Side-chain choices for a minibinder against a B30.2/SPRY domain

A binding site built largely from loops, with exposed aromatic rings lying among charged and polar groups, poses a mixed chemical problem. A binder has to cover the greasy surfaces while leaving each polar group with a partner or with access to water. Here the site belonged to a B30.2/SPRY domain-containing protein from jawed vertebrates, and the binder was a helical miniprotein of 90 residues. All structures, and every gain, loss or neutral effect, were computed estimates rather than measurements.

Target sequence: MFLSTVDVTLDPDTAHLQLILSEDWKQVICGDVWRHLPDNPERFDISVCVVGKEGLSSGSFYYEVQLEEKTGWSLGVARESINRKGTIYLNPEDGYWTVMLRNGLYWAGAVSPVPLFLREKPQKVGVFVDHEEGQVSFYNVEARSHIYSFTGYTFTEKLYPFFSPGNNYTGKNSAPLVITPVDITD

Starting binder sequence: MTMKELNELQEIVDKGIEKTLKDIKEAREKGVSVEDAANLKALLFILGMLTDLIFVMKAGIKEIGTDKDEKLDKEIENAIKRIEKIIASQ

The two are predicted to dock like this:
Amino acid sequence: MFLSTVDVTLDPDTAHLQLILSEDWKQVICGDVWRHLPDNPERFDISVCVVGKEGLSSGSFYYEVQLEEKTGWSLGVARESINRKGTIYLNPEDGYWTVMLRNGLYWAGAVSPVPLFLREKPQKVGVFVDHEEGQVSFYNVEARSHIYSFTGYTFTEKLYPFFSPGNNYTGKNSAPLVITPVDITD
Amino acid sequence: MTMKELNELQEIVDKGIEKTLKDIKEAREKGVSVEDAANLKALLFILGMLTDLIFVMKAGIKEIGTDKDEKLDKEIENAIKRIEKIIASQ
């Protein structure tokens, strides 16, 4: 049950300088060079990451991201007070609750990353957050199957959607991450 | 690190990834325990993180000056220390 569907958009002020966002702030790719943009305090400076423009401090929200044939990506949520400078080691202790594709394997973010064994390769991932229940869950939208859940957390800050399209690896991972409308009929 | 040093490191990491993938495949064919396969998968994950960092550093060197070079060098050192910590936890 998805009680709230937030119109999720990317926040260009937080995007790593290598990232290129579409005009509607719904798509992101990793380019080949660092762009000449302001060095904001809120901008990721080493890891090719970006967060959503609005966060959730209570209740629940759900969003979907189209991955298509990407060979690398990370998705999830991040707390408001995260450190955005230096290498980001996507784990809950650092304020990240994420699932990712890297080197042909799927992982849940942790200090010791958890390999995931998925029956179907996801082409669209749904991310569900319940702030009061301390839950972040990931779904393969088209297969209608569960990927992974973080449970038992106490969230005391706003949680923002989190995205990394991964490096493009000389064109092998050039497809965008696309934030897509949610089909509530299912 | 210089572009030349990053290119050399990239080649080493690429070979490491290739070897680790082969080791995972061979381990599965021989019925190696989940724990041993999990260690190989952890190594693969960290090598992937190092690859990503190298790509970012190369892109940064092309566009940003000396201050970014020192910061990028520290990020490489930190990634290597994390690899060593994971290997030691076997």
């Amino acid at each position: 049950m998805f009680l709230s569907t937030v119109d999720v958009t990317l926040d260009p002020d937080t995007a790593h300088l290598q990232l290129i966002l579409s005009e509607d702030w719904k798509q992101v790719i990793c380019g080949d060079v660092w762009r000449h943009l302001p060095d904001n305090p809120e901008r990721f400076d080493i890891s090719v990451c970006v967060v959503g423009k609005e966060g959730l401090s209570s209740g629940s929200f759900y969003y979907e991201v189209q991955l298509e044939e990407k060979t690398g990506w990370s998705l999830g949520v991040a707390r408001e007070s995260i450190n955005r400078k230096g290498t980001i080691y996507l784990n809950p202790e650092d304020g990240y609750w994420t699932v990712m594709l890297r080197n042909g394997l799927y992982w849940a973010g942790a200090v010791s990353p958890v390999p995931l064994f998925l029956r179907e390769k996801p082409q669209k991932v749904g991310v569900f957050v319940d702030h009061e229940e301390g839950q972040v869950s990931f779904y393969n939208v088209e297969a209608r199957s569960h990927i992974y859940s973080f449970t038992g957390y106490t969230f005391t800050e706003k949680l923002y959607p989190f995205f990394s399209p991964g490096n493009n690896y000389t064109g092998k991972n050039s497809a965008p991450l696309v934030i897509t409308p949610v089909d509530i009929t299912d | 690190m210089t572009m030349k040093e990053l290119n050399e490191l990239q080649e080493i990491v690429d070979k490491g990834i290739e070897k680790t993938l082969k080791d995972i495949k061979e381990a599965r064919e021989k019925g190696v325990s989940v724990e041993d396969a999990a260690n190989l998968k952890a190594l693969l994950f960290i090598l992937g993180m190092l690859t990503d960092l190298i790509f970012v550093m190369k892109a940064g060197i092309k566009e940003i000056g000396t201050d970014k070079d020192e910061k990028l060098d520290k990020e490489i050192e930190n990634a290597i220390k994390r690899i060593e910590k994971i290997i030691a936890s076997q």

The first step, Lys41Tyr in the binder's second helix, was predicted to improve binding greatly. The lysine had rested against the target's Trp107 and Pro115. The tyrosine kept these neighbours and also reached target Leu105 and Phe117, while binder Val34 gained contact with Pro115 and Phe117. A broad ring probably suited this hydrophobic patch better than a flexible, charged chain. The mutation was carried forward.

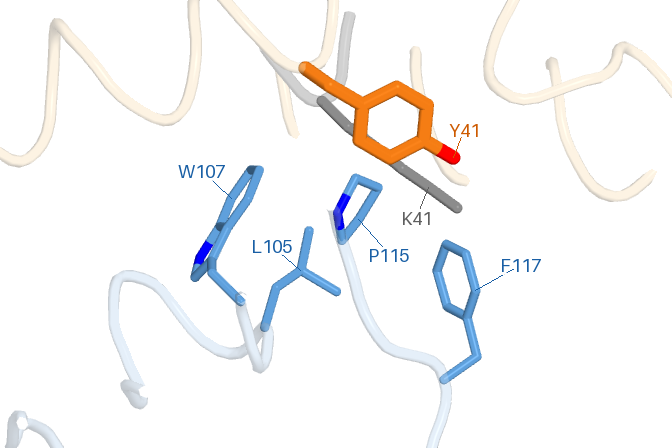
Lys41Tyr, with the old side chain in gray, the new one in orange, and target Leu105, Trp107, Pro115 and Phe117 in blue. Each close-up shows one of several predicted models, with close polar atoms joined by dashes; the text follows the consensus of the predictions, so the two can differ.

At the same position, Tyr41Gln ranked far worse than the best design so far. Like lysine, glutamine reached only Trp107 and Pro115 on the target, and the backbone of binder Leu44 lost its hydrogen bond to target Asn103. Removing the lysine's charge therefore seemed insufficient without the ring's wider coverage. Tyr41 stayed.

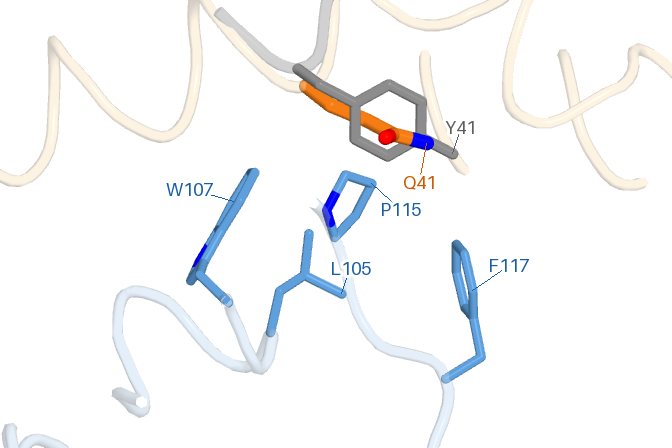
Tyr41Gln beside target Leu105, Trp107, Pro115 and Phe117.

Ile64Phe, toward the far end of the second helix, was predicted to be beneficial. Isoleucine had touched only the target's Trp34, whereas phenylalanine lay against both Trp34 and His36. Binder Lys71 also gained contact with target Ile46. The larger, flat side chain plausibly spanned the loop's rings more fully, and it was kept.

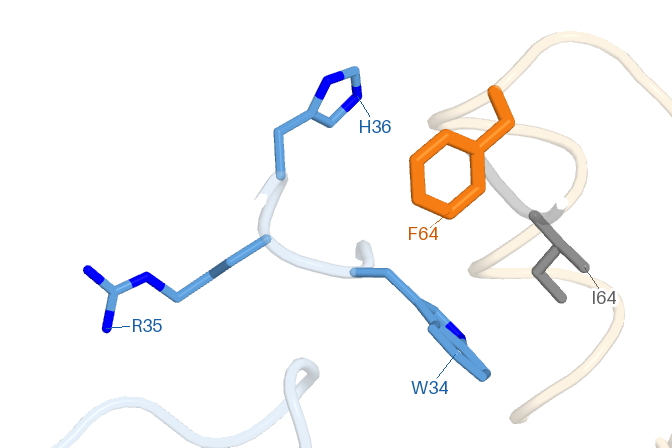
Ile64Phe near target Trp34, Arg35 and His36, with the old binder laid onto the new pose.

With Val56Phe, also in the second helix, the design was predicted to bind worse. The ring still met target Trp34 and reached target Ile46, but the backbone hydrogen bond from position 56 to Trp34 disappeared. Binder Ala59 gained contact with Trp34, yet binder Glu63 and Phe64 lost their packing against target Val33 and His36, respectively, and binder Lys71 lost its salt bridge to target Asp45. The extra bulk may have shifted neighbours that already fitted, so valine was retained.

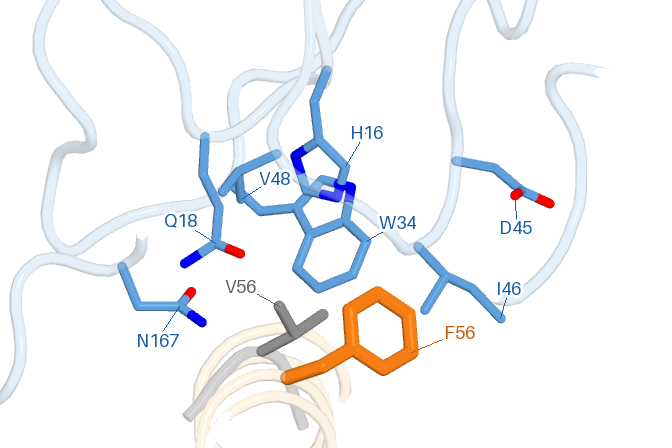
Val56Phe among target residues including Trp34, Asp45, Ile46 and Val48.

In the third helix, Glu75Ile was predicted to impair binding. Glutamate had touched target Gly86 and hydrogen-bonded to Thr87. Isoleucine, whose side chain cannot form such a bond, lay against target Ile46 instead. Binder Lys71 and Leu72 lost contact with that residue, and the salt bridge to target Asp45 broke. New contacts at target Tyr89 and Val111 apparently did not compensate, and Glu75 remained.

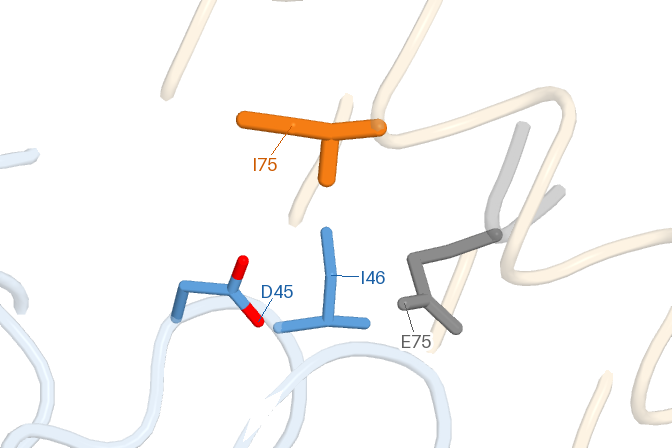
Glu75Ile near target Asp45 and Ile46, with the old binder laid onto the new pose.

Gly48Tyr, midway along the second helix, ranked worse. Glycine had only grazed the target's Arg102 and Asn103. Tyrosine leaned on Asn103, but that residue lost its contact with binder Ile17 and its hydrogen bond to the backbone of binder Leu44. Binder Tyr41 also slipped off target Leu105. Despite gains at target Tyr89 and Asn167, the ring seemed too large for this close approach, and it was dropped.

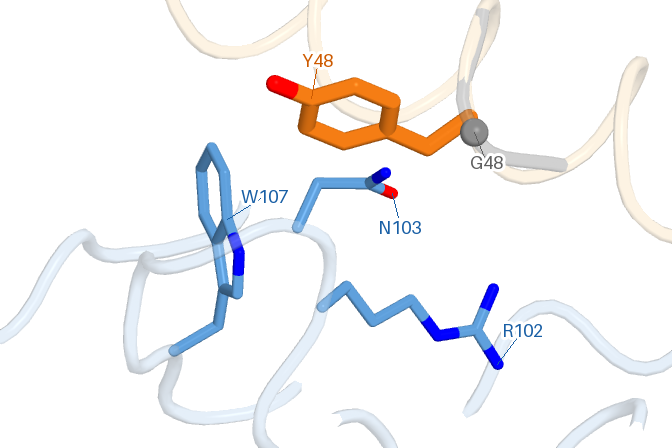
Gly48Tyr beside target Arg102, Asn103 and Trp107.

The next step combined Arg28Gln in the first helix with Asp52Asn in the second, and was predicted to be strongly deleterious. Arg28 had rested on target Phe117, while Asp52 had formed a salt bridge with target Arg102 and a hydrogen bond with Tyr169. The variant could not be placed reliably on the target, so its contacts were unknown. Losing the charge pair was a plausible cause, but neither mutation was tested alone. Both were discarded.

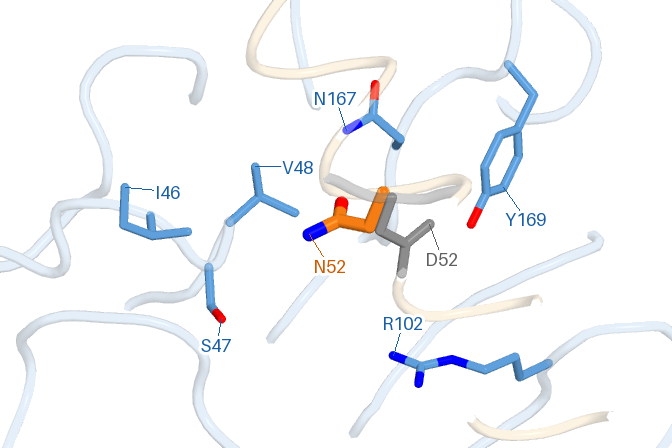
Asp52Asn near target Arg102, Asn167 and Tyr169, with the variant laid onto the earlier design's pose.

Together, Ala59Gly and Glu63Ser in the second helix were predicted to be neutral. Glycine gave up most of alanine's contact with target Gln18 and Val33. Serine lost glutamate's contacts with target Val33 and His36, but stayed against Trp34 and hydrogen-bonded to its backbone. Binder Lys62 picked up Val33, while binder Arg82 left target Tyr89. These exchanges may have cancelled out, and the pair was not kept.

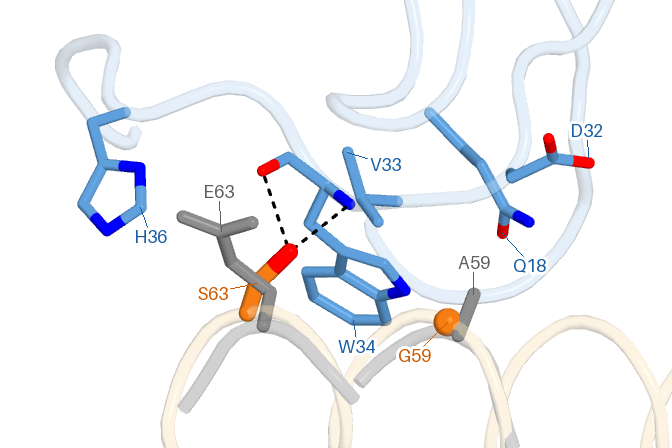
Ala59Gly and Glu63Ser with target Gln18, Asp32, Val33, Trp34 and His36.

Ile46Gln and Gly60Lys, both in the binder's second helix, ranked better as a pair. Position 46 only brushed target Tyr89 before and after. Lys60, however, lay against target Trp34, which glycine had scarcely reached. Lysine's methylene groups can cover an indole ring, and it favors a helix more than glycine does, although the benefit could not be assigned to either mutation alone. Both entered the best design so far.

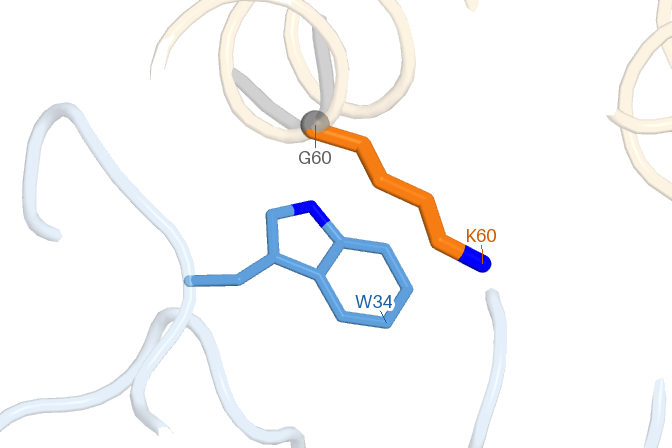
Gly60Lys beside target Trp34.

Pairing Ala59Gly with Lys71Gln, in the third helix, left the ranking about the same. Gln71 replaced the salt bridge to target Asp45 with a hydrogen bond and touched target Ile46, suggesting that a neutral polar partner could serve there. Gly59 again loosened contact with target Gln18 and Val33, as binder Lys62 reached Val33. Neither mutation was adopted.

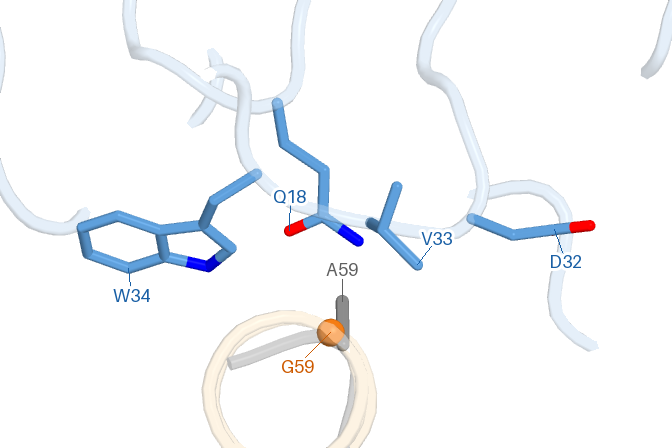
Ala59Gly near target Gln18, Asp32, Val33 and Trp34.

Thr51Ser with Ala59Gly was predicted to have little effect. Each removed a methyl group from the second helix, thinning contact with target Tyr169 and with target Gln18 and Val33, respectively. Binder Phe55 also left Tyr169, and binder Leu44 lost its hydrogen bond to target Asn103. The contact changes were mostly losses and did not explain the steady ranking. The pair was set aside.

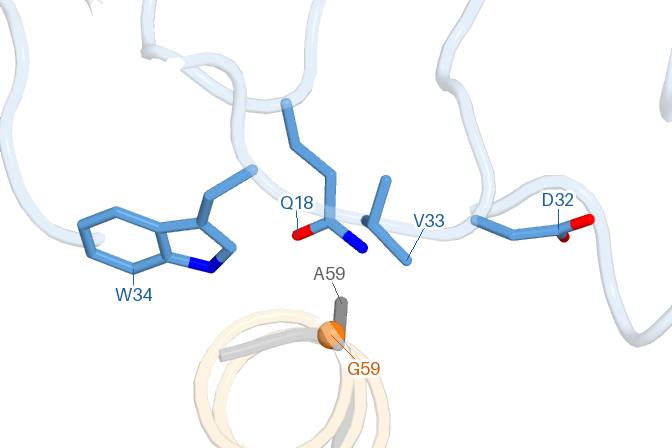
Ala59Gly with target Gln18 and the loop from Asp32 to Trp34.

Met57Lys and Glu63Ser, on the same helix, ranked about level with the best design so far. Neither residue at position 57 had a lasting contact with the target. Ser63 gave up glutamate's packing on target Val33 and His36, but bonded to the backbone of Trp34 and, through its own backbone, to His36. A short side chain seemed adequate here, though neither mutation was carried forward.

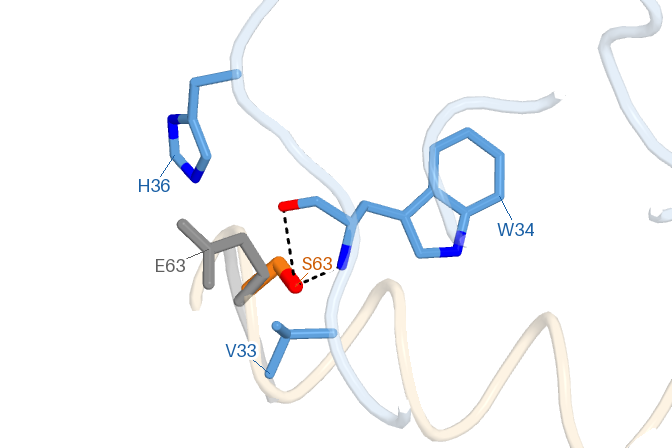
Glu63Ser beside target Val33, Trp34 and His36.

Gly48Asp was predicted to be neutral. In the best design so far, the glycine backbone hydrogen-bonded to target Arg102. Aspartate formed a salt bridge with that arginine and a hydrogen bond with target Asn103, but, like tyrosine, it cost the contacts from binder Ile17 and the Leu44 backbone to Asn103. Its complementary charge perhaps repaid a loss that tyrosine could not. Glycine stayed.

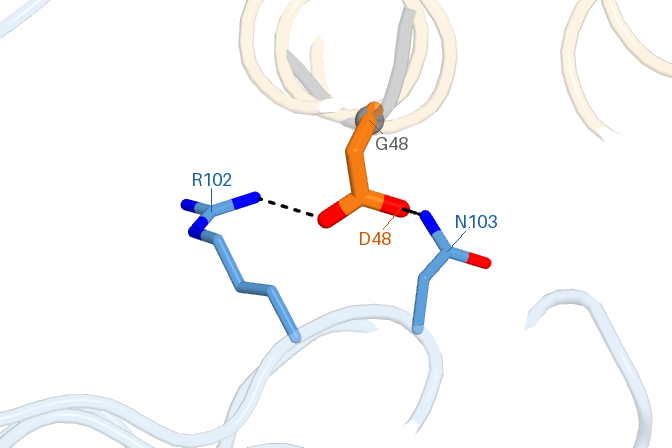
Gly48Asp beside target Arg102 and Asn103.

The binder mutation Gln46Glu left predicted binding essentially unchanged. Where glutamine had hardly met target Tyr89, glutamate lay against it and formed a hydrogen bond. The cost of stripping water from a carboxylate may have offset that gain, and Gln46 was retained.

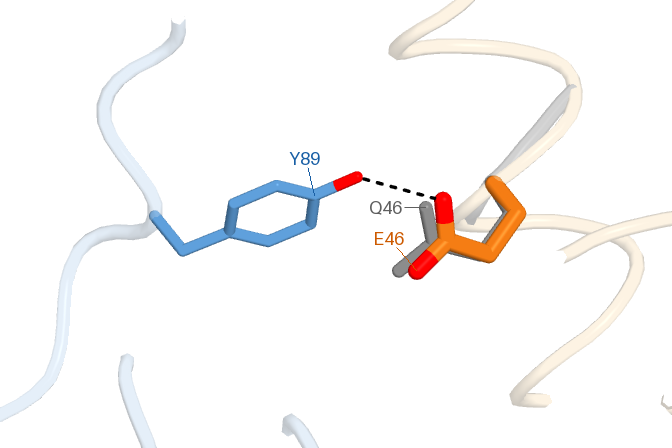
Gln46Glu beside target Tyr89.

Phe55Asp combined with Glu63Ala, both in the second helix, ranked about the same. Phenylalanine had spread across target Gln18, Cys30, Asn167, Asn168 and Tyr169. Aspartate covered less, but hydrogen-bonded to Gln18 and Asn167. Ala63 lost contact with target Val33, while still touching Trp34 and bonding to His36 through its own backbone. Polar interactions may have stood in for the lost packing. The pair was not kept.

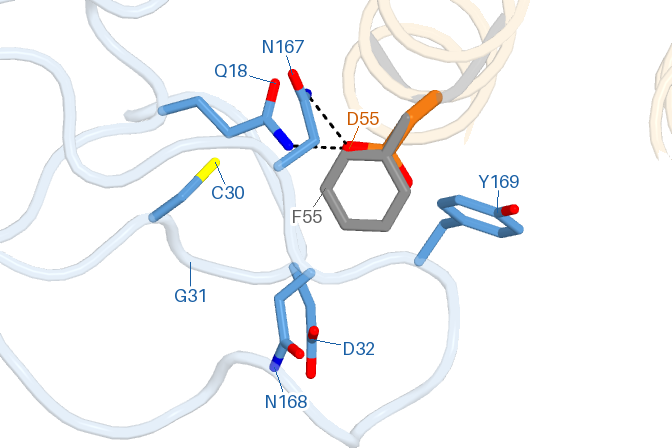
Phe55Asp among target residues including Gln18, Cys30, Asn167, Asn168 and Tyr169.

The best design overall carried Lys41Tyr, Ile46Gln, Gly60Lys and Ile64Phe. It ranked far better than the start, and its interface was predicted with confidence.

Final binder sequence: MTMKELNELQEIVDKGIEKTLKDIKEAREKGVSVEDAANLYALLFQLGMLTDLIFVMKAKIKEFGTDKDEKLDKEIENAIKRIEKIIASQ

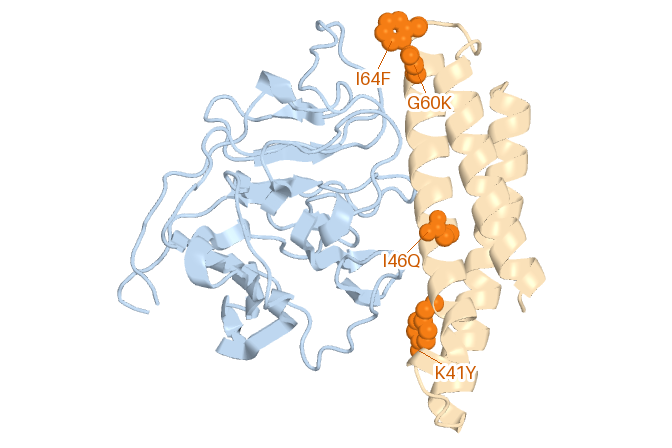
The whole final complex, with the target in pale blue, the binder in pale orange and the side chains that differ from the start as orange spheres.

The predictions favored a binder whose second helix carried most of the interface, with an aromatic residue toward each end. Tyr41 covered the target's Leu105, Trp107, Pro115 and Phe117, and Phe64 met its Trp34 and His36. Binder Lys60, favored together with Gln46, added cover on Trp34. Among polar contacts, the predictions supported keeping binder Glu75 by target Thr87 and, on the evidence of a paired mutation only, binder Asp52 opposite target Arg102, along with binder Arg28. Binder positions 51, 55, 59, 63 and 71 tolerated smaller or polar replacements in the combinations tried. The choices to avoid were lysine or glutamine at 41, a large ring in place of the compact residues at 48 or 56, and a hydrophobic residue such as isoleucine at 75.